The target is a DUF6916 domain-containing protein from Mesorhizobium.

Target sequence: MASVSDFEQGQTFTIEAGGRQIPLELSAVKPIAASPRPGGGFSLLFKGPRDIALPQATYLFTGESGSHEIFIVPVAADATGRLYEAVFN

Starting minibinder: MKSSASINYREFLNFAKKEVDELLSSDGDVEDYKELFEELKKEFEKFYGKIKSEIFYNLIGFIYSSADNADYDKETLKFRLEAAKEFLEQLLQ

In silico complex, binder last:
């Protein structure tokens, strides 16, 4: 099971979609104050390339220290990139 | 006859979808979006642990996250409500 301690702002992960490896940077780790999760909930914000729109789904995130299956939701898009949120609640 | 829990859940999903569609269409102010996310959080909480659907639990988490930040602007909340609409469409199929 993923824990907040598995994630640190600035980490880079890779996911595979459409036969391509897509880099995502973990840009924020945020606590969720009103979470029913024991020990509290948290969310992760990932920033990805502008030119690749990842649909809402679960992806295998591969990082330096291992892999996690993470469900992400697109939450913003601008000229510099696209933001996705993963919520552990 | 279906259980009352089943009827309440699906009736709620339909009601939530209608509220989301109406706000997105009318484009209220930032407080309208914040109030809707808070309402959704309170109502979806009642079903926590009672529904067998990965989509449902991902939606609850997203609602909690969207309601938890007082500093989101309207454009951000609108983007997030569009995403919540997609979850609701999947649950209602």
């Amino acid at each position: 099971m993923a824990s907040v301690s598995d994630f640190e702002q600035g980490q880079t992960f890779t996911i595979e979609a459409g036969g391509r490896q897509i880099p995502l940077e973990l840009s924020a780790v945020k606590p969720i104050a009103a979470s029913p999760r024991p020990g509290g909930g948290f969310s992760l914000l990932f920033k990805g390339p502008r030119d690749i729109a990842l649909p809402q789904a679960t992806y295998l995130f591969t990082g330096e220290s291992g892999s996690h299956e993470i469900f992400i939701v697109p939450v913003a898009a601008d000229a510099t990139g696209r933001l996705y949120e993963a919520v552990f609640n | 006859m279906k259980s009352s829990a089943s009827i309440n859940y699906r009736e709620f999903l339909n009601f939530a979808k209608k509220e989301v569609d109406e706000l997105l269409s009318s484009d209220g102010d930032v407080e309208d979006y914040k109030e809707l996310f808070e309402e959704l959080k309170k109502e979806f909480e009642k079903f926590y642990g009672k529904i067998k659907s990965e989509i449902f639990y991902n939606l609850i988490g997203f609602i909690y996250s969207s309601a938890d930040n007082a500093d989101y602007d309207k454009e951000t909340l609108k983007f997030r409500l569009e995403a919540a609409k997609e979850f609701l469409e999947q649950l209602l199929q």

Every structure and binding effect described here is computed rather than measured, and could be mistaken.

The first candidate makes two substitutions in the binder's fourth helix, A83N and F87M. Ala83 only grazes the target's Gln56, Val73 and Pro74, while Phe87 rests against Gln56, Phe71 and Val73. Would this variant outcompete the starting design? Yes, by a wide predicted margin, so both substitutions carry forward. Asn83 hydrogen-bonds to Gln56 and the Pro74 backbone and touches Val73, while Met87 keeps Gln56 and Phe71. New hydrogen bonds and a more flexible hydrophobic side chain could both contribute.

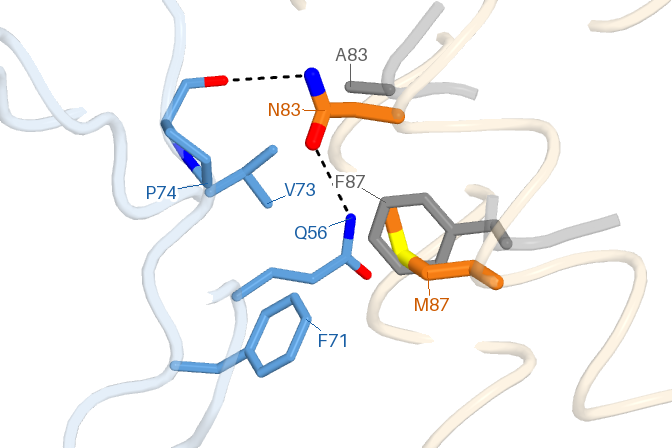
F87M and A83N beside the target's Gln56, Phe71, Val73 and Pro74, with old side chains gray, new ones orange and target residues blue. Dashes in these pictures mark polar contacts in a single prediction; only those that persist from model to model count as bonds in the text.

Next come E54D and Y72F, at binder residues that brush the target's Thr58 and Glu85, respectively. Does binding go up, go down or stay flat? Flat, by prediction, and the pair is set aside. Neither new residue holds a lasting contact, and the old ones probably had little to lose.

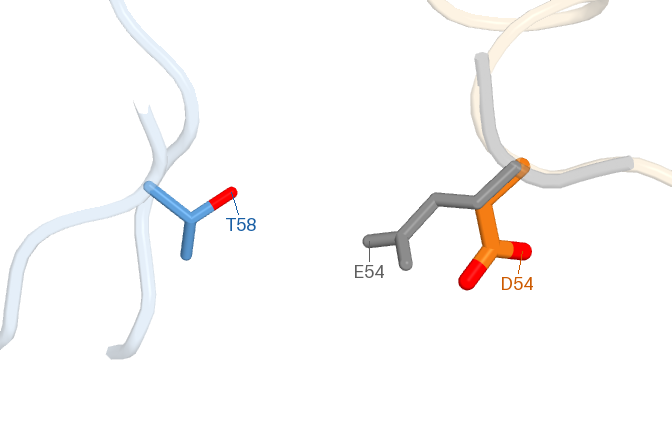
E54D near the target's Thr58.

Y48P and F62V replace two binder aromatics: Tyr48 lies against the target's Pro36, and Phe62 covers Val73 and Val75. Should this candidate bind worse than the best design so far? Yes, far worse in the prediction, with no reliable placement on the target. Valine may be too short to cover that hydrophobic patch, and proline may distort the binder's loop.

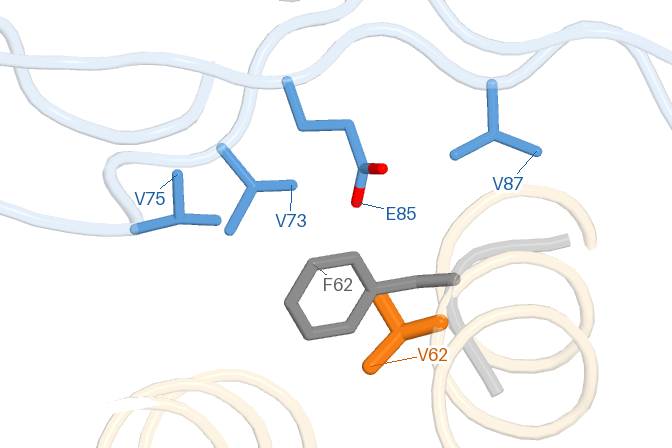
F62V laid onto the earlier design's pose, by the target's Val73, Val75, Glu85 and Val87.

Now judge N14E, N58Y and Y72A. The binder's Asn14 has no regular partner, Asn58 meets the target's Phe71, and Tyr72 skims Glu85. Does binding drop? Yes, it is predicted to drop sharply. Tyr58 reaches both Phe71 and Val87 on the target, while Glu14 and Ala72 hold nothing. The contacts do not explain the loss.

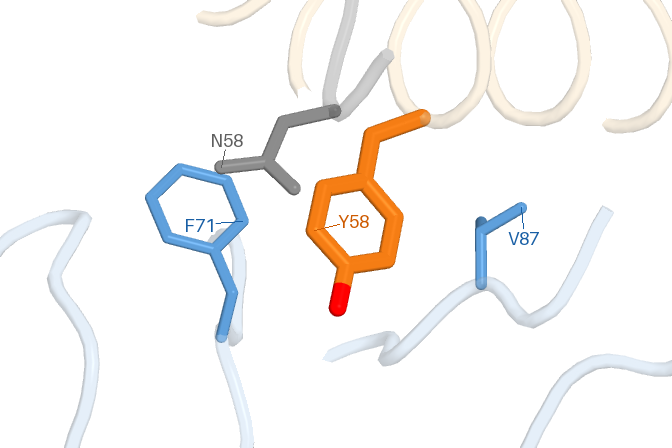
N58Y with the target's Phe71 and Val87.

Y64K removes a binder ring that lies against the target's Ile32, Pro36 and Asn89, and M87Y adds one where methionine meets Gln56 and Phe71. Would this pair beat the best design so far? No, it is expected to lose badly, and no convincing complex emerges. Lysine offers the target's loop no flat face, and tyrosine may fit poorly at 87.

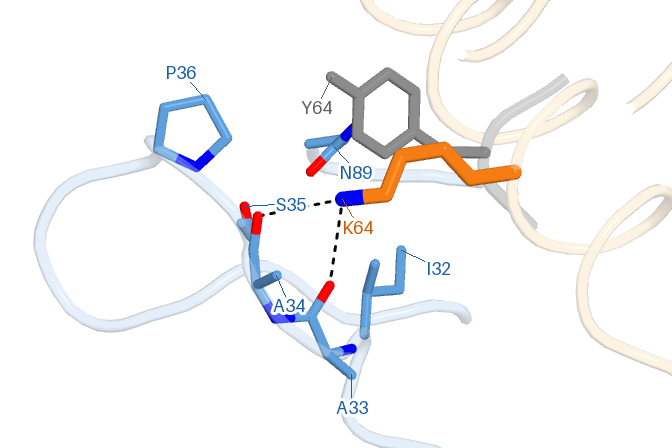
Y64K among the target's Ile32, Ala34, Pro36 and Asn89.

S65F replaces a binder serine that hydrogen-bonds to the target's Glu85 and touches Val87, while M87F restores the original ring beside Gln56 and Phe71. Up, down or flat? Far down, computationally, with the binder's position left uncertain. The starting design docks with Phe87, so suspicion falls on Phe65, which is bulky and cannot keep the hydrogen bond.

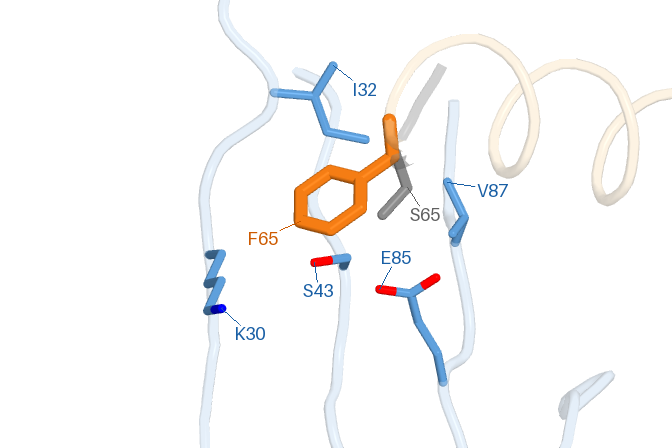
S65F near the target's Lys30, Ile32, Glu85 and Val87.

The next candidate combines K41A, Y64W and N83S. The binder's Lys41 has no stable target contact, Tyr64 meets Ile32, Pro36 and Asn89, and Asn83 bonds to Gln56 and the Pro74 backbone. Should we expect weaker binding? No, it is predicted to bind better, and all three carry forward. Trp64 keeps the old partners and adds the target's Ala34 and Ser35. Ser83 retains only the Pro74 bond, Ala41 makes no contact, and the binder's Ile55 and Tyr57 now reach the target's Phe71 and Asn89, respectively. The broader ring is a plausible cause, though it is not tested alone.

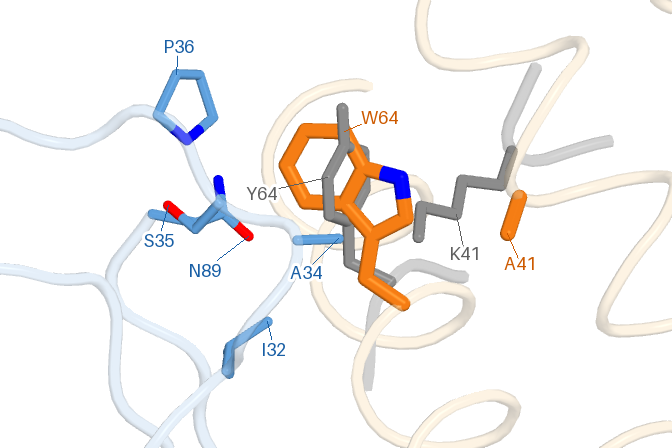
Y64W and K41A, with the target's Ile32, Ala34, Ser35, Pro36 and Asn89.

Consider R80D, E86L and M87W. The binder's Arg80 lies on the target's Val75 and forms a salt bridge with Glu85, Glu86 touches Gln56, and Met87 now sits against Phe71 and Val73. Does binding suffer? Yes, heavily in the model, which finds no dependable arrangement. Aspartate would face Glu85 with a like charge, and tryptophan may crowd the space that methionine fills.

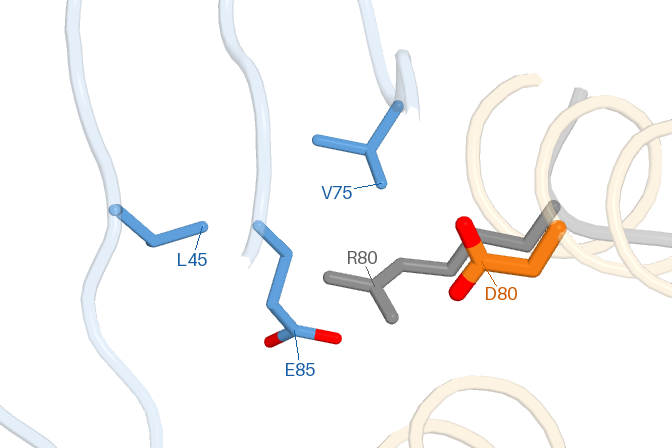
R80D overlaid on the earlier design's pose, near the target's Leu45, Val75 and Glu85.

I55Y and S83I enlarge two binder residues, one touching the target's Phe71 and the other bonded to the Pro74 backbone. Would this candidate come out ahead? No, it is predicted to fall far behind. Tyr55 keeps Phe71 and gains a hydrogen bond to Gln56, but Ile83 trades the Pro74 bond for contact with Val73. The binder's Gly61, Phe62 and Trp64 each lose a contact too, suggesting that the added bulk shifts the fit.

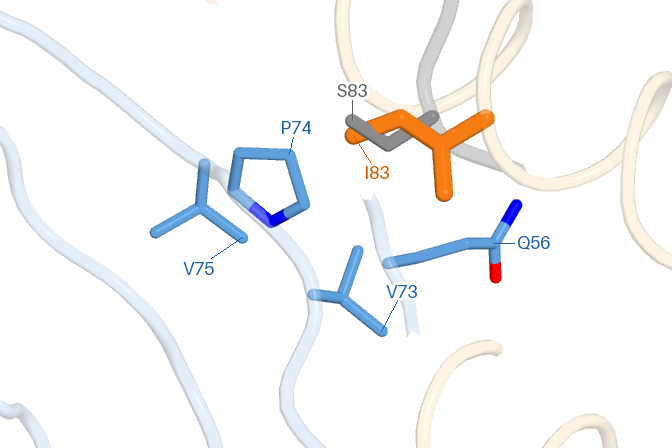
S83I beside the target's Gln56, Val73, Pro74 and Val75.

G61W, R80V and M87W arrive together. The binder's Gly61 bonds through its backbone to the target's Asn89, Arg80 holds Val75 and Glu85, and Met87 meets Phe71 and Val73. Which way does binding move? Steeply down, by prediction, with no trustworthy docking. Valine cannot form the salt bridge, and either tryptophan could hold the surfaces apart.

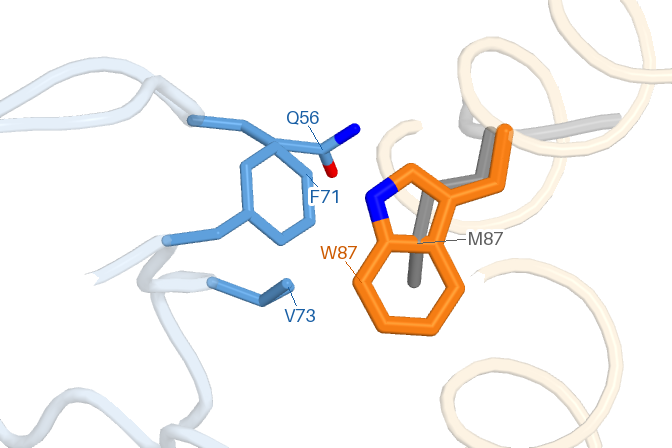
M87W with the target's Gln56, Phe71 and Val73.

F62D and R80E put acids in place of the binder's Phe62, which touches the target's Val73, Val75 and Glu85, and Arg80, which pairs with that same glutamate. Should this variant bind worse? Yes, it is expected to be much worse, and its placement is unresolved. Two negative charges beside Glu85 and a hydrophobic patch would likely be both repelled and costly to bury.

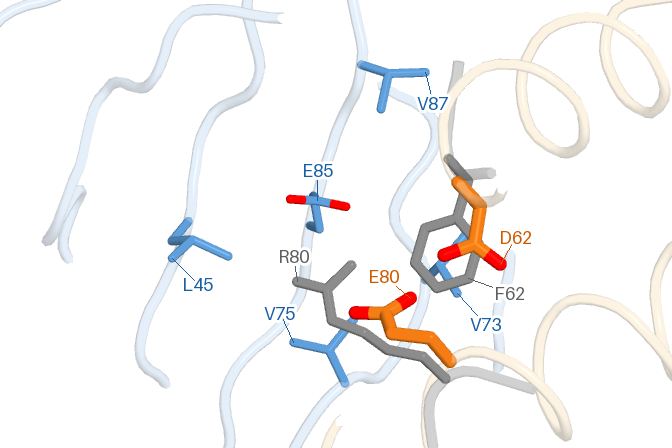
R80E and F62D laid onto the earlier design's pose, by the target's Val73, Val75 and Glu85.

Take I55V and N69L, where the binder's Ile55 touches the target's Phe71 and Asn69 grazes Lys30. Does binding fall? Yes, the predicted binding weakens. Val55 no longer reaches Phe71, Leu69 still only grazes Lys30, and the binder's Gly61 loses its bond to Asn89. Those losses may matter because nothing replaces them.

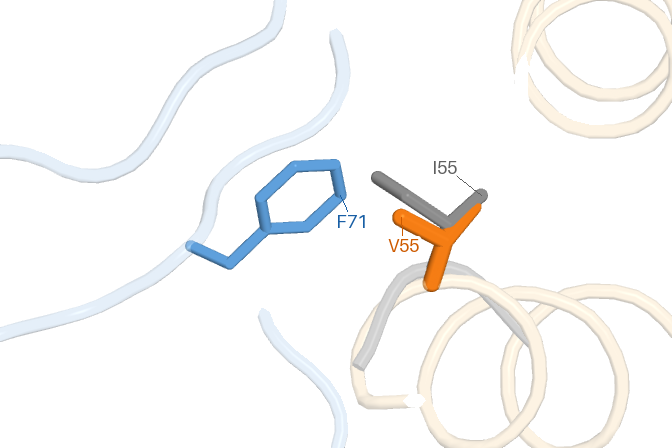
I55V next to the target's Phe71.

Y57N and I60V both face the target's last residue, Asn89. The binder's Tyr57 touches it and bonds to its backbone, while Ile60 just brushes it. Would this candidate outcompete the best design so far? Yes, it is predicted to, and both substitutions are kept. Asn57 forms several hydrogen bonds with Asn89, involving backbone and side chain, while Val60 remains marginal. A compact amide that both donates and accepts probably suits this partner. It may also offset two contacts that vanish, from the binder's Ile55 to Phe71 and from Gly61 to Asn89.

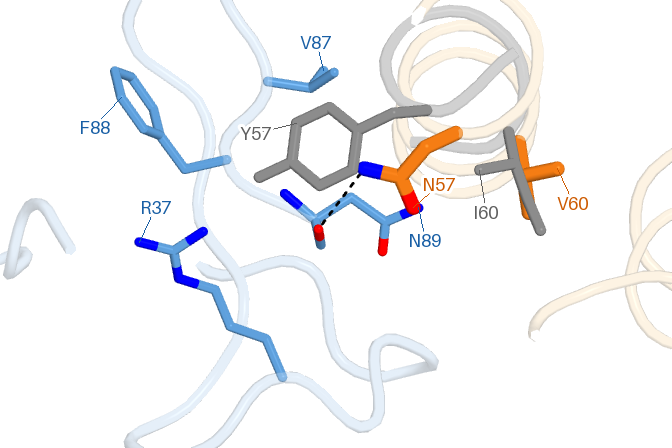
Y57N and I60V near the target's Arg37, Val87, Phe88 and Asn89.

Next are Y48H, N58I and F79A. The binder's Tyr48 meets the target's Pro36, Asn58 touches Phe71 and Val87, and Phe79 spans Pro74 through Ala77. Up, down or flat? About flat in the prediction, so none is adopted. His48 keeps Pro36, Ile58 keeps Phe71, and Ala79 retains only Val75, while the binder's Ile55 regains Phe71. Phe79 seems less important than its spread suggests, unless the other changes compensate.

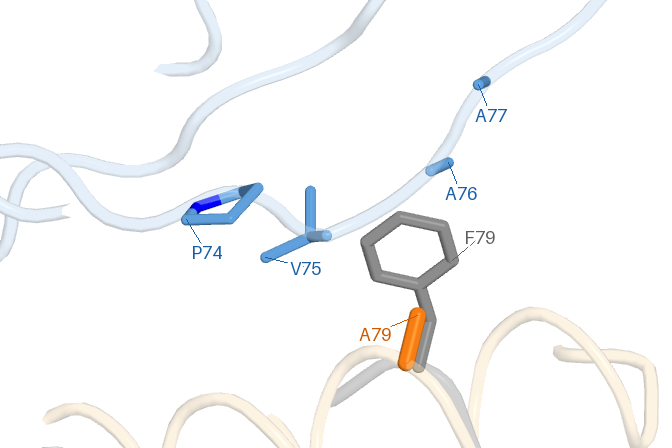
F79A beside the target's Pro74, Val75, Ala76 and Ala77.

Y48L, R80N and M87L alter the binder residues that touch, in turn, the target's Pro36, its Val75 and Glu85, and its Phe71 and Val73. Should binding be weaker? Yes, the computed result is far weaker, with no settled binding mode. Asparagine lacks arginine's reach and charge, so the salt bridge is a likely casualty, though either leucine could add to the loss.

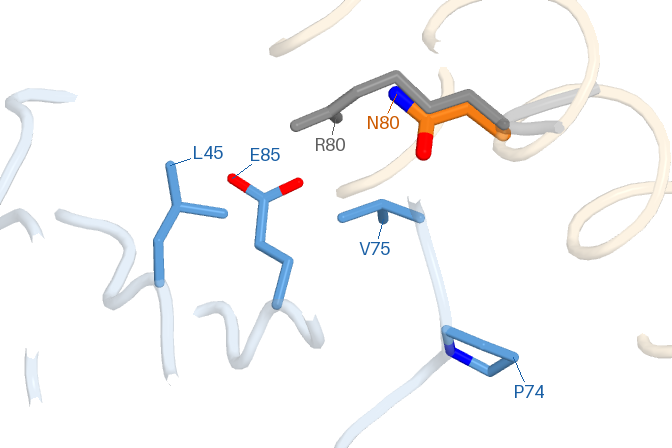
R80N overlaid on the earlier design's pose, with the target's Leu45, Pro74, Val75 and Glu85.

Judge W64T, Y72E and Q90D. The binder's Trp64 covers the target's loop from Ile32 to Pro36 along with Asn89, Tyr72 now hydrogen-bonds to Lys30, and Gln90 skims Gln56. Does binding drop? Yes, a large drop is predicted. Thr64 only grazes Ile32 and Asn89, neither new acid finds a partner, and the binder's Asn57 loses most of its hold on Asn89. The large ring may have been steadying that whole corner.

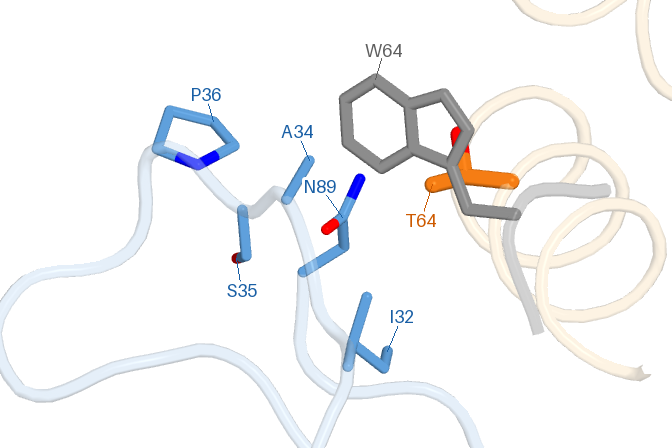
W64T near the target's Ile32, Ala34, Ser35, Pro36 and Asn89.

W64Y and S83N bring back two earlier binder residues, replacing the tryptophan on the target's loop and the serine that meets Val73 and the Pro74 backbone. Would this version win out? No, it is expected to lose. Asn83 recovers its bonds to Gln56, but Tyr64 misses Ile32, and the binder's Asn57 loses its hydrogen bonds to Asn89. This fits a preference for tryptophan, although the two substitutions cannot be separated.

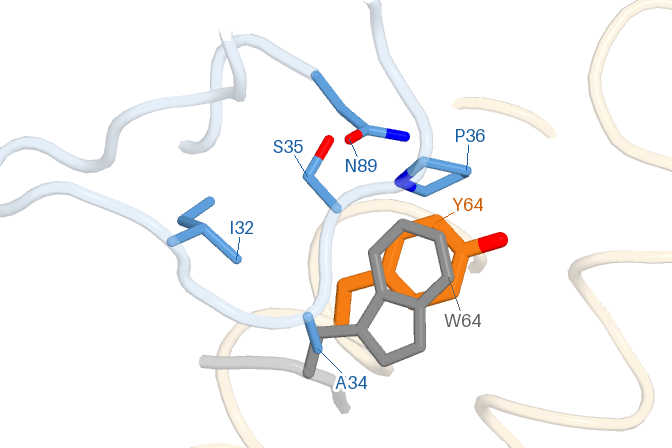
W64Y with the target's Ile32, Ala34, Ser35, Pro36 and Asn89.

Now come G61Q, F62H and S83K. The binder's Gly61 sits lightly by the target's Ile32, Val87 and Asn89, Phe62 covers Val73, Val75 and Glu85, and Ser83 bonds to the Pro74 backbone. Does binding rise, fall or hold? It falls a long way in the prediction. Gln61 gains contacts with Val87 and Asn89, but His62 keeps only Val73, and Lys83 swaps Pro74 for Gln56. The binder's Tyr48 and Asn57 lose contacts too. Thinner hydrophobic cover and longer side chains at close quarters may both hurt.

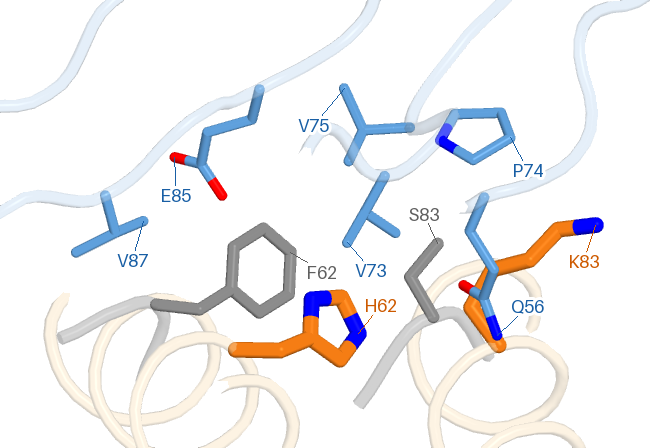
S83K and F62H among the target's Gln56, Val73, Pro74, Val75 and Glu85.

F62V, S65D and E86Q change the binder's ring over the target's Val73 and Val75, its serine bonded to Glu85, and its glutamate against Gln56. Should this candidate bind worse than the best design so far? Yes, far worse by prediction, and it cannot be placed with confidence. Valine probably leaves the patch underfilled, while aspartate turns a hydrogen-bond donor into a charge that Glu85 would repel.

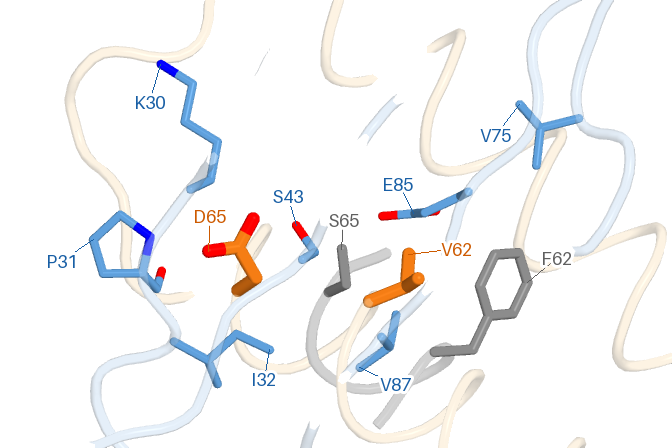
F62V and S65D near the target's Lys30, Val75, Glu85 and Val87.

The best design overall is the candidate that introduced Y57N and I60V. It differs from the start by K41A, Y57N, I60V, Y64W, A83S and F87M, has a confidently modelled interface, and is predicted to bind far better.

Final sequence: MKSSASINYREFLNFAKKEVDELLSSDGDVEDYKELFEELAKEFEKFYGKIKSEIFNNLVGFIWSSADNADYDKETLKFRLESAKEMLEQLLQ

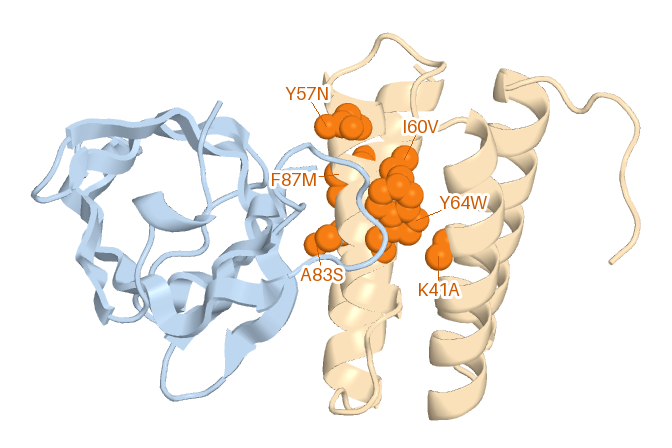
The final complex, with the target pale blue, the binder pale orange and side chains that differ from the start as orange spheres.

What does this target want from a binder? Every candidate changes several residues, so the lessons are inferences. The predictions favor hydrophobic cover for the target's strands, with phenylalanine at binder position 62 over Val73 and Val75, and methionine at 87 against Phe71 and Val73. They favor a broad aromatic at 64, preferably tryptophan, across the target's loop from Ile32 to Pro36.

Around that core, the favored polar residues are Arg80 and Ser65 for the target's Glu85, Asn57 for its Asn89, and a small hydrogen-bond donor at 83, serine or asparagine, for its Pro74 backbone. Binder positions 54 and 79 look more forgiving.

The predictions argue against acids facing the target's Glu85, giving up Arg80, and smaller or polar residues at 62 and 64. They also discourage bulk at 61, 65 and 83, and large rings at 87.